# Substitutions in a nanobody against SdhE

Our target is the FAD assembly factor SdhE from Alphaproteobacteria.

Target sequence: MAGHMNRELLLKEVKYRASYRGTLELDNVCRSLLPHLESLDDAELAAIAELLQQGENHLMSWLVEGGDVPEEWQLQVGLVRHFFKNRDKAVA

Starting nanobody, numbered sequentially along the chain: QVQLQESGGGLVQAGGSLRLSCAASGSIFRLSRMGWYRQAPGKQRELVAAIDIAGTAEYANSVKGRFTISRDNAANTVYLQMNSLKPEDTAVYYCNVDRLVGARRTADYWGQGTQVTVSS

The two are predicted to dock like this:
């Protein structure tokens, strides 16, 4: 079905954007997503993809520096923070 | 479709405590805020407390220091510990889940409500 093609492209995009950021600190936080991407449903993956398209200074503020997160991004930022908090736990 | 099952309401004397629970059906909702709203007769429904998957909590000013929200992500369940209850806390308490269902689109799901009555 056409849905599988859309997800495959989205996964590639998210893997790329999570892996290559402008600072080491943002790299480390965003790379915490990588072990979990295959378990996200399409809506979750699309939402994370949209977050990762935001500007570098916004992502630094929200994910690294503890700045105020706009309401529309709070759930996505919360998920990234959850994965980062738990990055040292076994993925099985 | 999300179904919410609330429990723990009742009648309590002022100064007492209650613990509310709300279990959500289905798989774990990672992109969600779970929480509690309340509505007293003749008033609008208001936020009491909410918590996301990371454990980041928000409280109404009127309950800070007295109520504690917590979330068991594995059980898909949210709890509200209500201490030092006052007659002003009397209301129907509603479980709420606000989740992302698209890239930027959210959906709210509501429980049926549980009555909390605080006698003086």

Every structure and binding effect we discuss is a computational prediction, with no experimental measurement behind it.

## S32W

We begin in the nanobody's CDR1 with S32W, which is predicted to be very harmful. The original serine just grazes L75, on a helix of the target. With tryptophan there, the complex can no longer be modelled with confidence. Perhaps the large ring has too little room, but we have no reliable structure to check. The starting design remains the incumbent, our best so far.

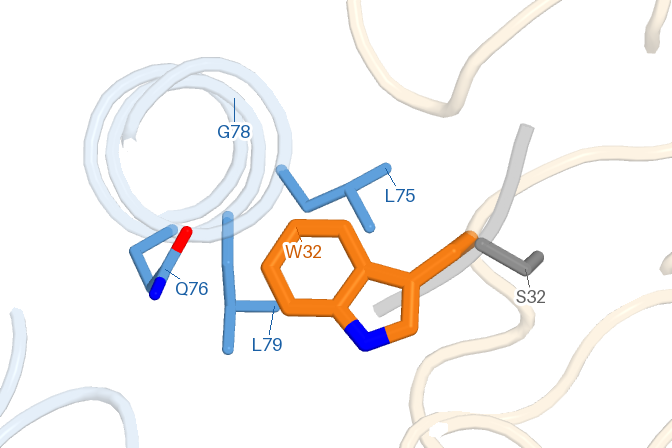
S32W beside target L75, Q76, G78 and L79, with the old side chain gray, the new one orange and target residues blue. Here and below, any dashes link polar atoms that lie close in one sampled model; the discussion ignores those that don't recur across predictions.

## L100F

Over in CDR3, L100F is predicted to be harmful. Leucine rests against the target's L75 and Q76, whereas the phenylalanine variant has no dependable placement. Both side chains are hydrophobic, so I suspect shape: a flat ring may not settle where a branched leucine does. We keep leucine.

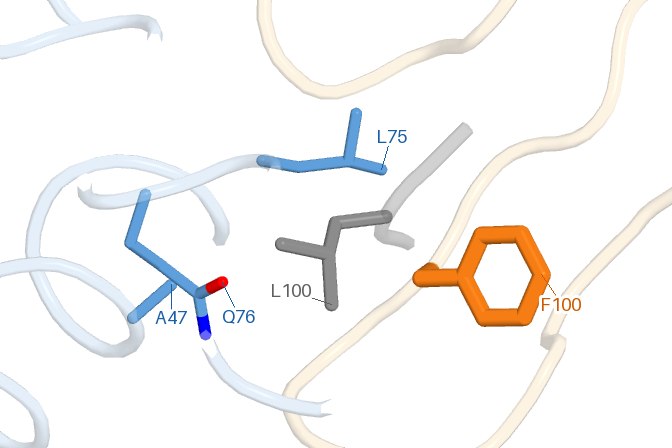
L100F with target A47, L75 and Q76.

## D52G

Now take D52G in CDR2. The prediction is that it is very harmful. The aspartate only brushes the target's Q74 and G78, yet glycine leaves the binding arrangement uncertain. Such faint contacts hardly explain the result. Aspartate may help organize its own loop, a job that glycine cannot do without a side chain. The incumbent stands.

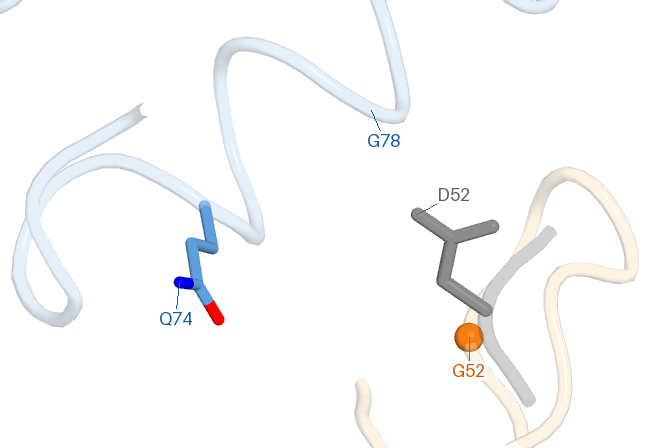
D52G near target Q74 and G78.

## L31Y and I53V

This variant combines L31Y in CDR1 with I53V in CDR2, and the pair is predicted to be very harmful. In the incumbent, L31 lies against the target's E44, L75 and L79, while I53 meets its L79 and H82. The variant yields no trustworthy complex. Tyrosine adds bulk and a hydroxyl, and valine shortens the reach, so either might spoil the fit around target L79. We cannot separate their effects, and we take neither forward.

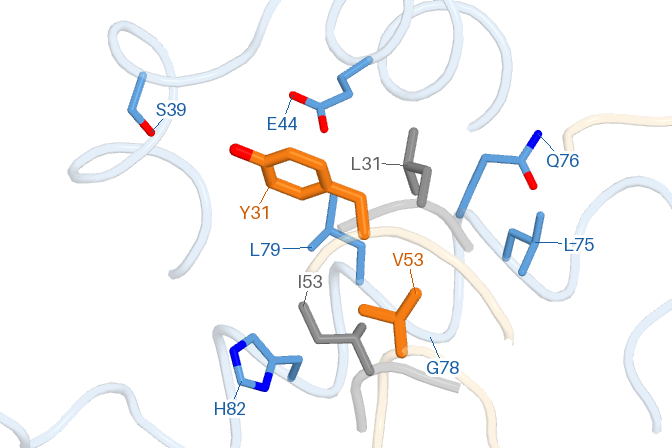
L31Y and I53V laid onto the earlier design's pose, with target residues including E44, L75, L79 and H82.

## D98R and A103P

Next come two substitutions in CDR3, D98R and A103P, which together are predicted to be helpful. The aspartate at 98 has only a glancing contact with the target's L75. Arginine, longer and opposite in charge, forms a salt bridge with the target's E71. At 103, alanine sits against target A46 and E50, while proline only skims E50.

Elsewhere, binder A54 gains contact with target R81 and binder L100 with target A47, though binder R33 eases off L75. The salt bridge is an attractive explanation, but proline could also contribute by stiffening the loop. The credit belongs to the pair, and this variant becomes the incumbent.

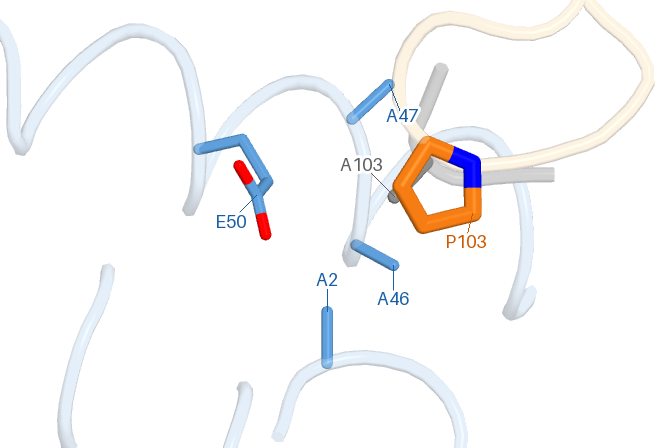
A103P with target A46, A47 and E50.

## R104W

One residue along, R104W is predicted to be harmful. The arginine does two jobs, pairing with the target's E50 and leaning on its W73. Tryptophan does neither and merely brushes E50. You might expect one aromatic ring to welcome another, but this spot appears to prefer a flexible chain with a positive tip. Arginine stays.

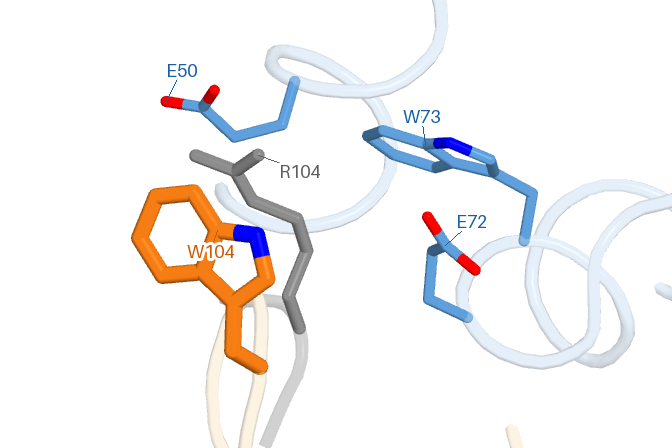
R104W with target E50, E72 and W73.

## D52E

What about D52E, which keeps the charge and adds one methylene? It is predicted to be harmful. Aspartate grazes the target's Q74 and G78, and glutamate grazes only G78. Binder P103 picks up a backbone hydrogen bond to target Q76, but binder A54 loses its contact with target R81. I infer that negative charge alone is not enough in this part of CDR2, and that length matters too. We keep aspartate.

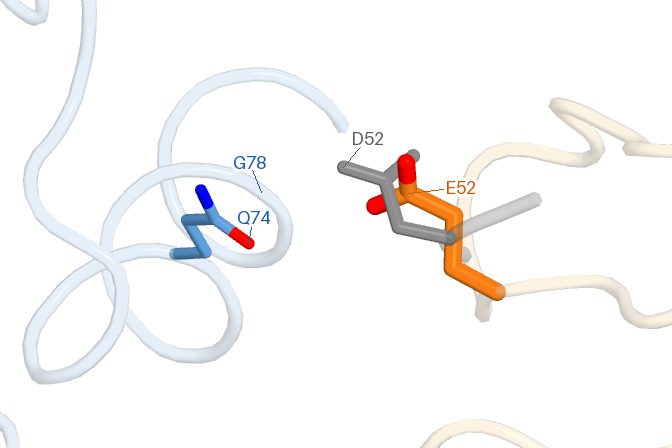
D52E near target Q74 and G78.

## R33W

Back in CDR1, we find that R33W is predicted to be helpful. In this incumbent the arginine is only just in reach of the target's L75. Tryptophan lays its broad ring against both Q74 and L75, plausibly covering that surface better.

The surrounding contacts change as well. Binder A54 trades target R81 for G78, and binder R99 gains a salt bridge to target D41. Meanwhile binder R98 loses its bridge to E71, and binder R104 comes away from W73. The balance is favorable, so the tryptophan variant is our new incumbent.

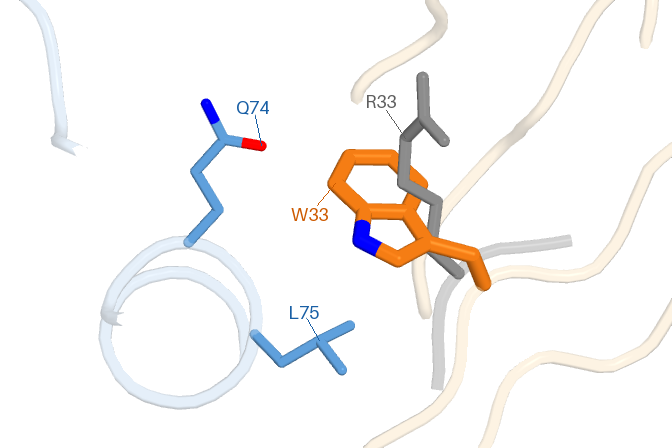
R33W with target Q74 and L75.

## D52I

With D52I we put a hydrophobic side chain into CDR2, and the computed effect is very harmful. Aspartate here lightly touches the target's Q74, L75 and G78. With isoleucine we get no reliable complex. Removing, lengthening and now making this side chain nonpolar have all set the design back, which suggests a need for a short, polar residue that the target contacts alone do not reveal. The incumbent is unchanged.

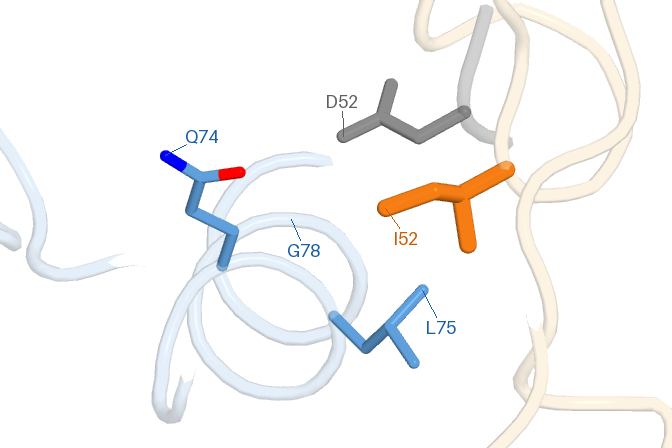
D52I near target Q74, L75 and G78.

## S32F and D52E

Pairing S32F in CDR1 with D52E in CDR2 is predicted to be harmful. Phenylalanine makes fuller contact with the target's L75 than serine does, while glutamate only skims its G78 and R81. The nanobody also shifts on the target. Binder P103 gains target A46 and binder R104 regains W73, but binder L31 loses E44, L75 and L79.

D52E is unfavorable alone in an earlier background, so we cannot pin this result on the phenylalanine. We leave both behind.

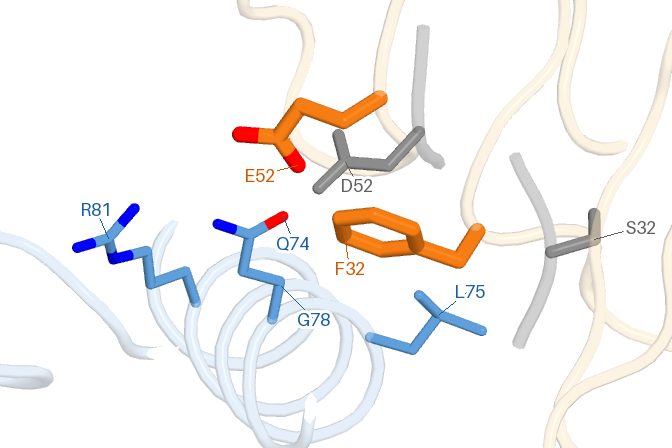
S32F and D52E with target Q74, L75, G78 and R81.

## R99P

Turning to CDR3, R99P is predicted to be very harmful. The arginine forms a salt bridge with D41, in a loop of the target, and the proline variant cannot be placed with confidence. Proline removes the charge and also restricts the backbone, and either could matter. We hold on to arginine.

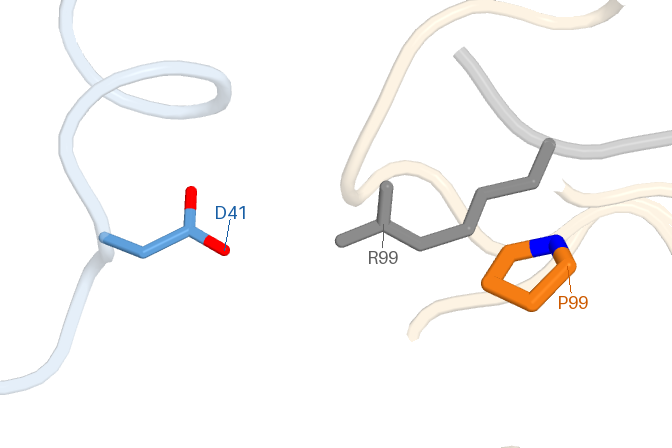
R99P with target D41.

## R99Y

At the same position, R99Y is predicted to be very harmful. This time we have a structure to inspect. The bridge to target D41 is gone, and tyrosine makes only passing contact with target L75. In CDR2, binder I53 loses target L79 and binder A54 loses G78.

There are gains: binder P103 forms a backbone hydrogen bond to target Q76, and binder R104 engages target E72 and W73. They do not compensate. Proline and tyrosine both lack a positive charge, so I infer that the charge matters here, and R99 remains.

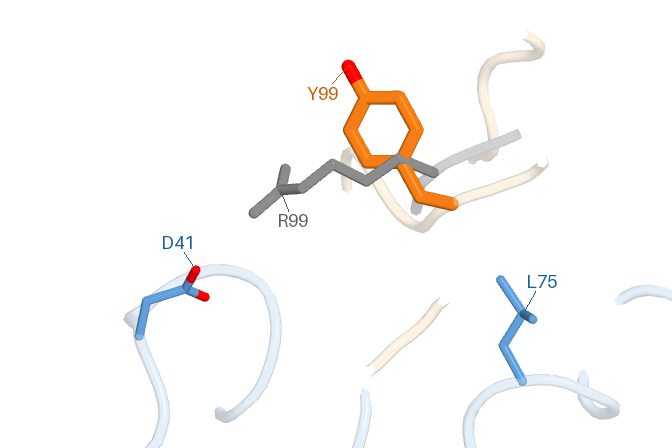
R99Y with target D41 and L75.

## S32G

Now we remove a CDR1 side chain with S32G, a substitution predicted to be helpful. Glycine grazes the target's L75 just as serine does, so we have to look further out. Binder R30 and L100 both gain contact with target E44, and binder A54 recovers R81. Binder L31, however, gives up E44, L75 and L79.

Glycine may let the loop settle differently, although these mixed changes offer no clear explanation. This variant takes over as the incumbent.

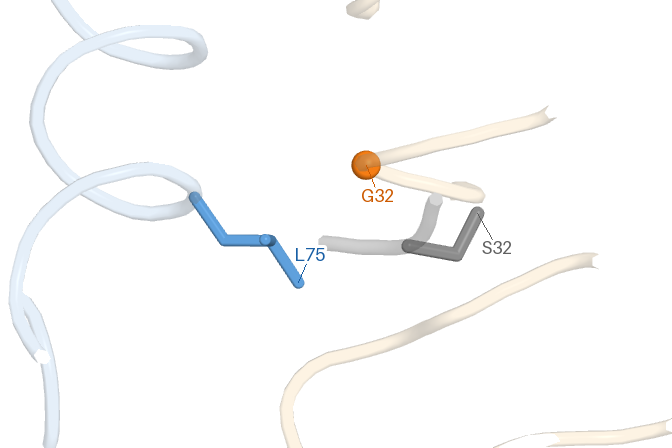
S32G beside target L75.

## G32E

Putting an acid in that spot, G32E, is predicted to be harmless, with no real gain either. Glutamate rests against the target's L75 more fully than glycine, but it also brings a negative charge close to the target's E44. The extra contact and the repulsion may roughly cancel. Notice that position 32 can hold a fairly long side chain, so smaller is not always better. Glycine stays in the incumbent.

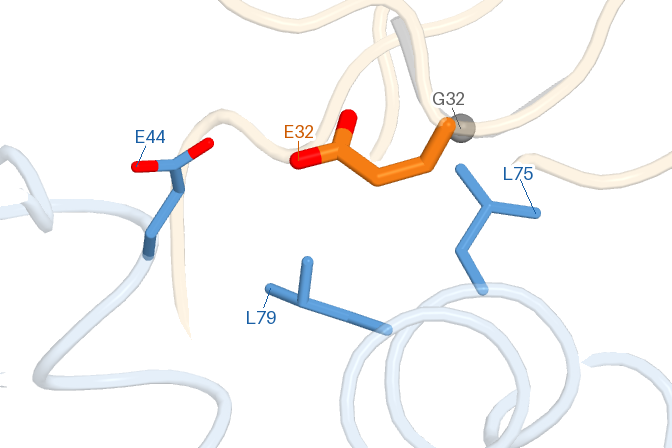
G32E with target E44, L75 and L79.

## L100F in the G32 background

We revisit L100F in CDR3 on the present incumbent, where it is predicted to be harmful. Leucine touches the target's E44, A47, L75 and Q76, and phenylalanine keeps all but E44.

Over in CDR1, binder R30 loses its salt bridge and packing with target E44, along with its hydrogen bond to the backbone of target S39. It gains contact with target L40, and both R30 and L31 of the binder form backbone hydrogen bonds to E44. The ring seems to disturb the neighboring loop. Leucine is preferred in both backgrounds, and we retain it.

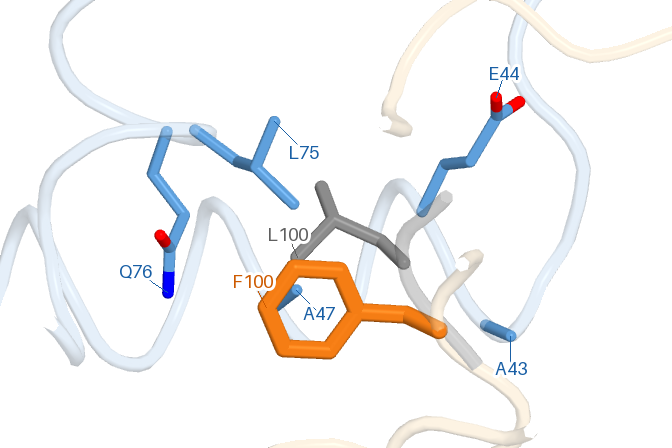
L100F with target A43, E44, A47, L75 and Q76.

## R30Y

For R30Y in CDR1, the predicted effect is harmful. Arginine hydrogen-bonds to the backbone of target S39, forms a salt bridge with E44 and lies against E44 and L79. Tyrosine spreads across the target's S39, L40, E44, L79 and F83, with a backbone hydrogen bond to E44. Binder L31 also gains contacts with E44 and L75.

But arginine's side-chain polar interactions are gone, and CDR2 loosens. Binder I53 and A54 lose their backbone hydrogen bonds to target H82 and K85, and A54 leaves R81. Broader packing apparently cannot repay those losses, so we keep R30.

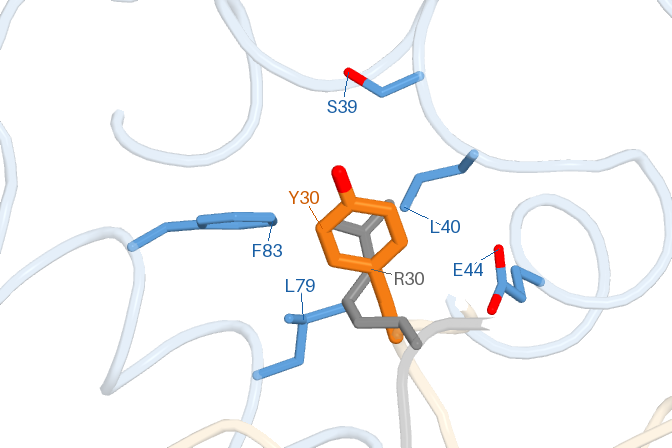
R30Y with target S39, L40, E44, L79 and F83.

## W33R

W33R restores the original CDR1 residue, and it is predicted to be helpful. At this stage tryptophan rests on the target's L75, and so does the arginine that replaces it. That contact does not explain the difference. Since tryptophan came in, position 32 has become glycine, so the preference at 33 may depend on its neighbor. We carry arginine forward.

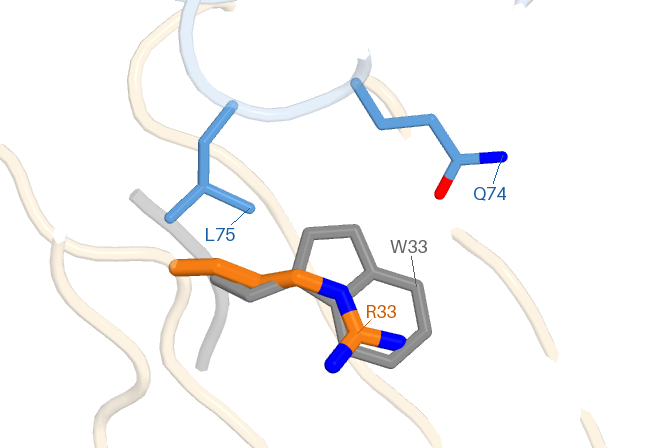
W33R with target Q74 and L75.

## The resulting design

That variant is our overall best. It differs from the start by S32G, D98R and A103P, has a confidently modelled interface, and is predicted to be a large improvement.

Final sequence: QVQLQESGGGLVQAGGSLRLSCAASGSIFRLGRMGWYRQAPGKQRELVAAIDIAGTAEYANSVKGRFTISRDNAANTVYLQMNSLKPEDTAVYYCNVRRLVGPRRTADYWGQGTQVTVSS

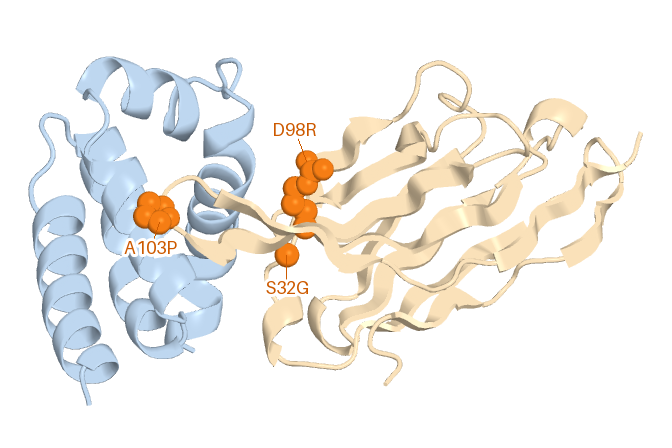
The whole final complex, with the target pale blue, the binder pale orange and side chains that differ from the start as orange spheres.

## What SdhE wants from a binder

The predictions favor positive charge facing the target's acidic residues. In the final CDR3, R98 pairs with target E71, R99 with D41 and E44, and R104 with E50 and E72 while resting on W73. In CDR1, R30 hydrogen-bonds to the backbone of target S39.

Along the target's helices, they favor aliphatic side chains of moderate size. Binder L100 fits against A47, L75 and Q76, and binder L31 and I53 meet L79. In CDR2, I53 and A54 lie against target H82 and make backbone hydrogen bonds to H82 and K85, respectively. Binder P103, tested only alongside R98, contacts A46 and E50 and hydrogen-bonds through its backbone to Q76.

Among the binder positions with lighter contacts, they favor aspartate at 52, glycine or glutamate at 32, and arginine at 33 when glycine precedes it. They argue against tryptophan at 32, proline at 99, and the aromatic replacements tried at 30, 99, 100 and 104. On this target, the predictions favor keeping well-placed charges and hydrogen bonds over trading them for a larger ring.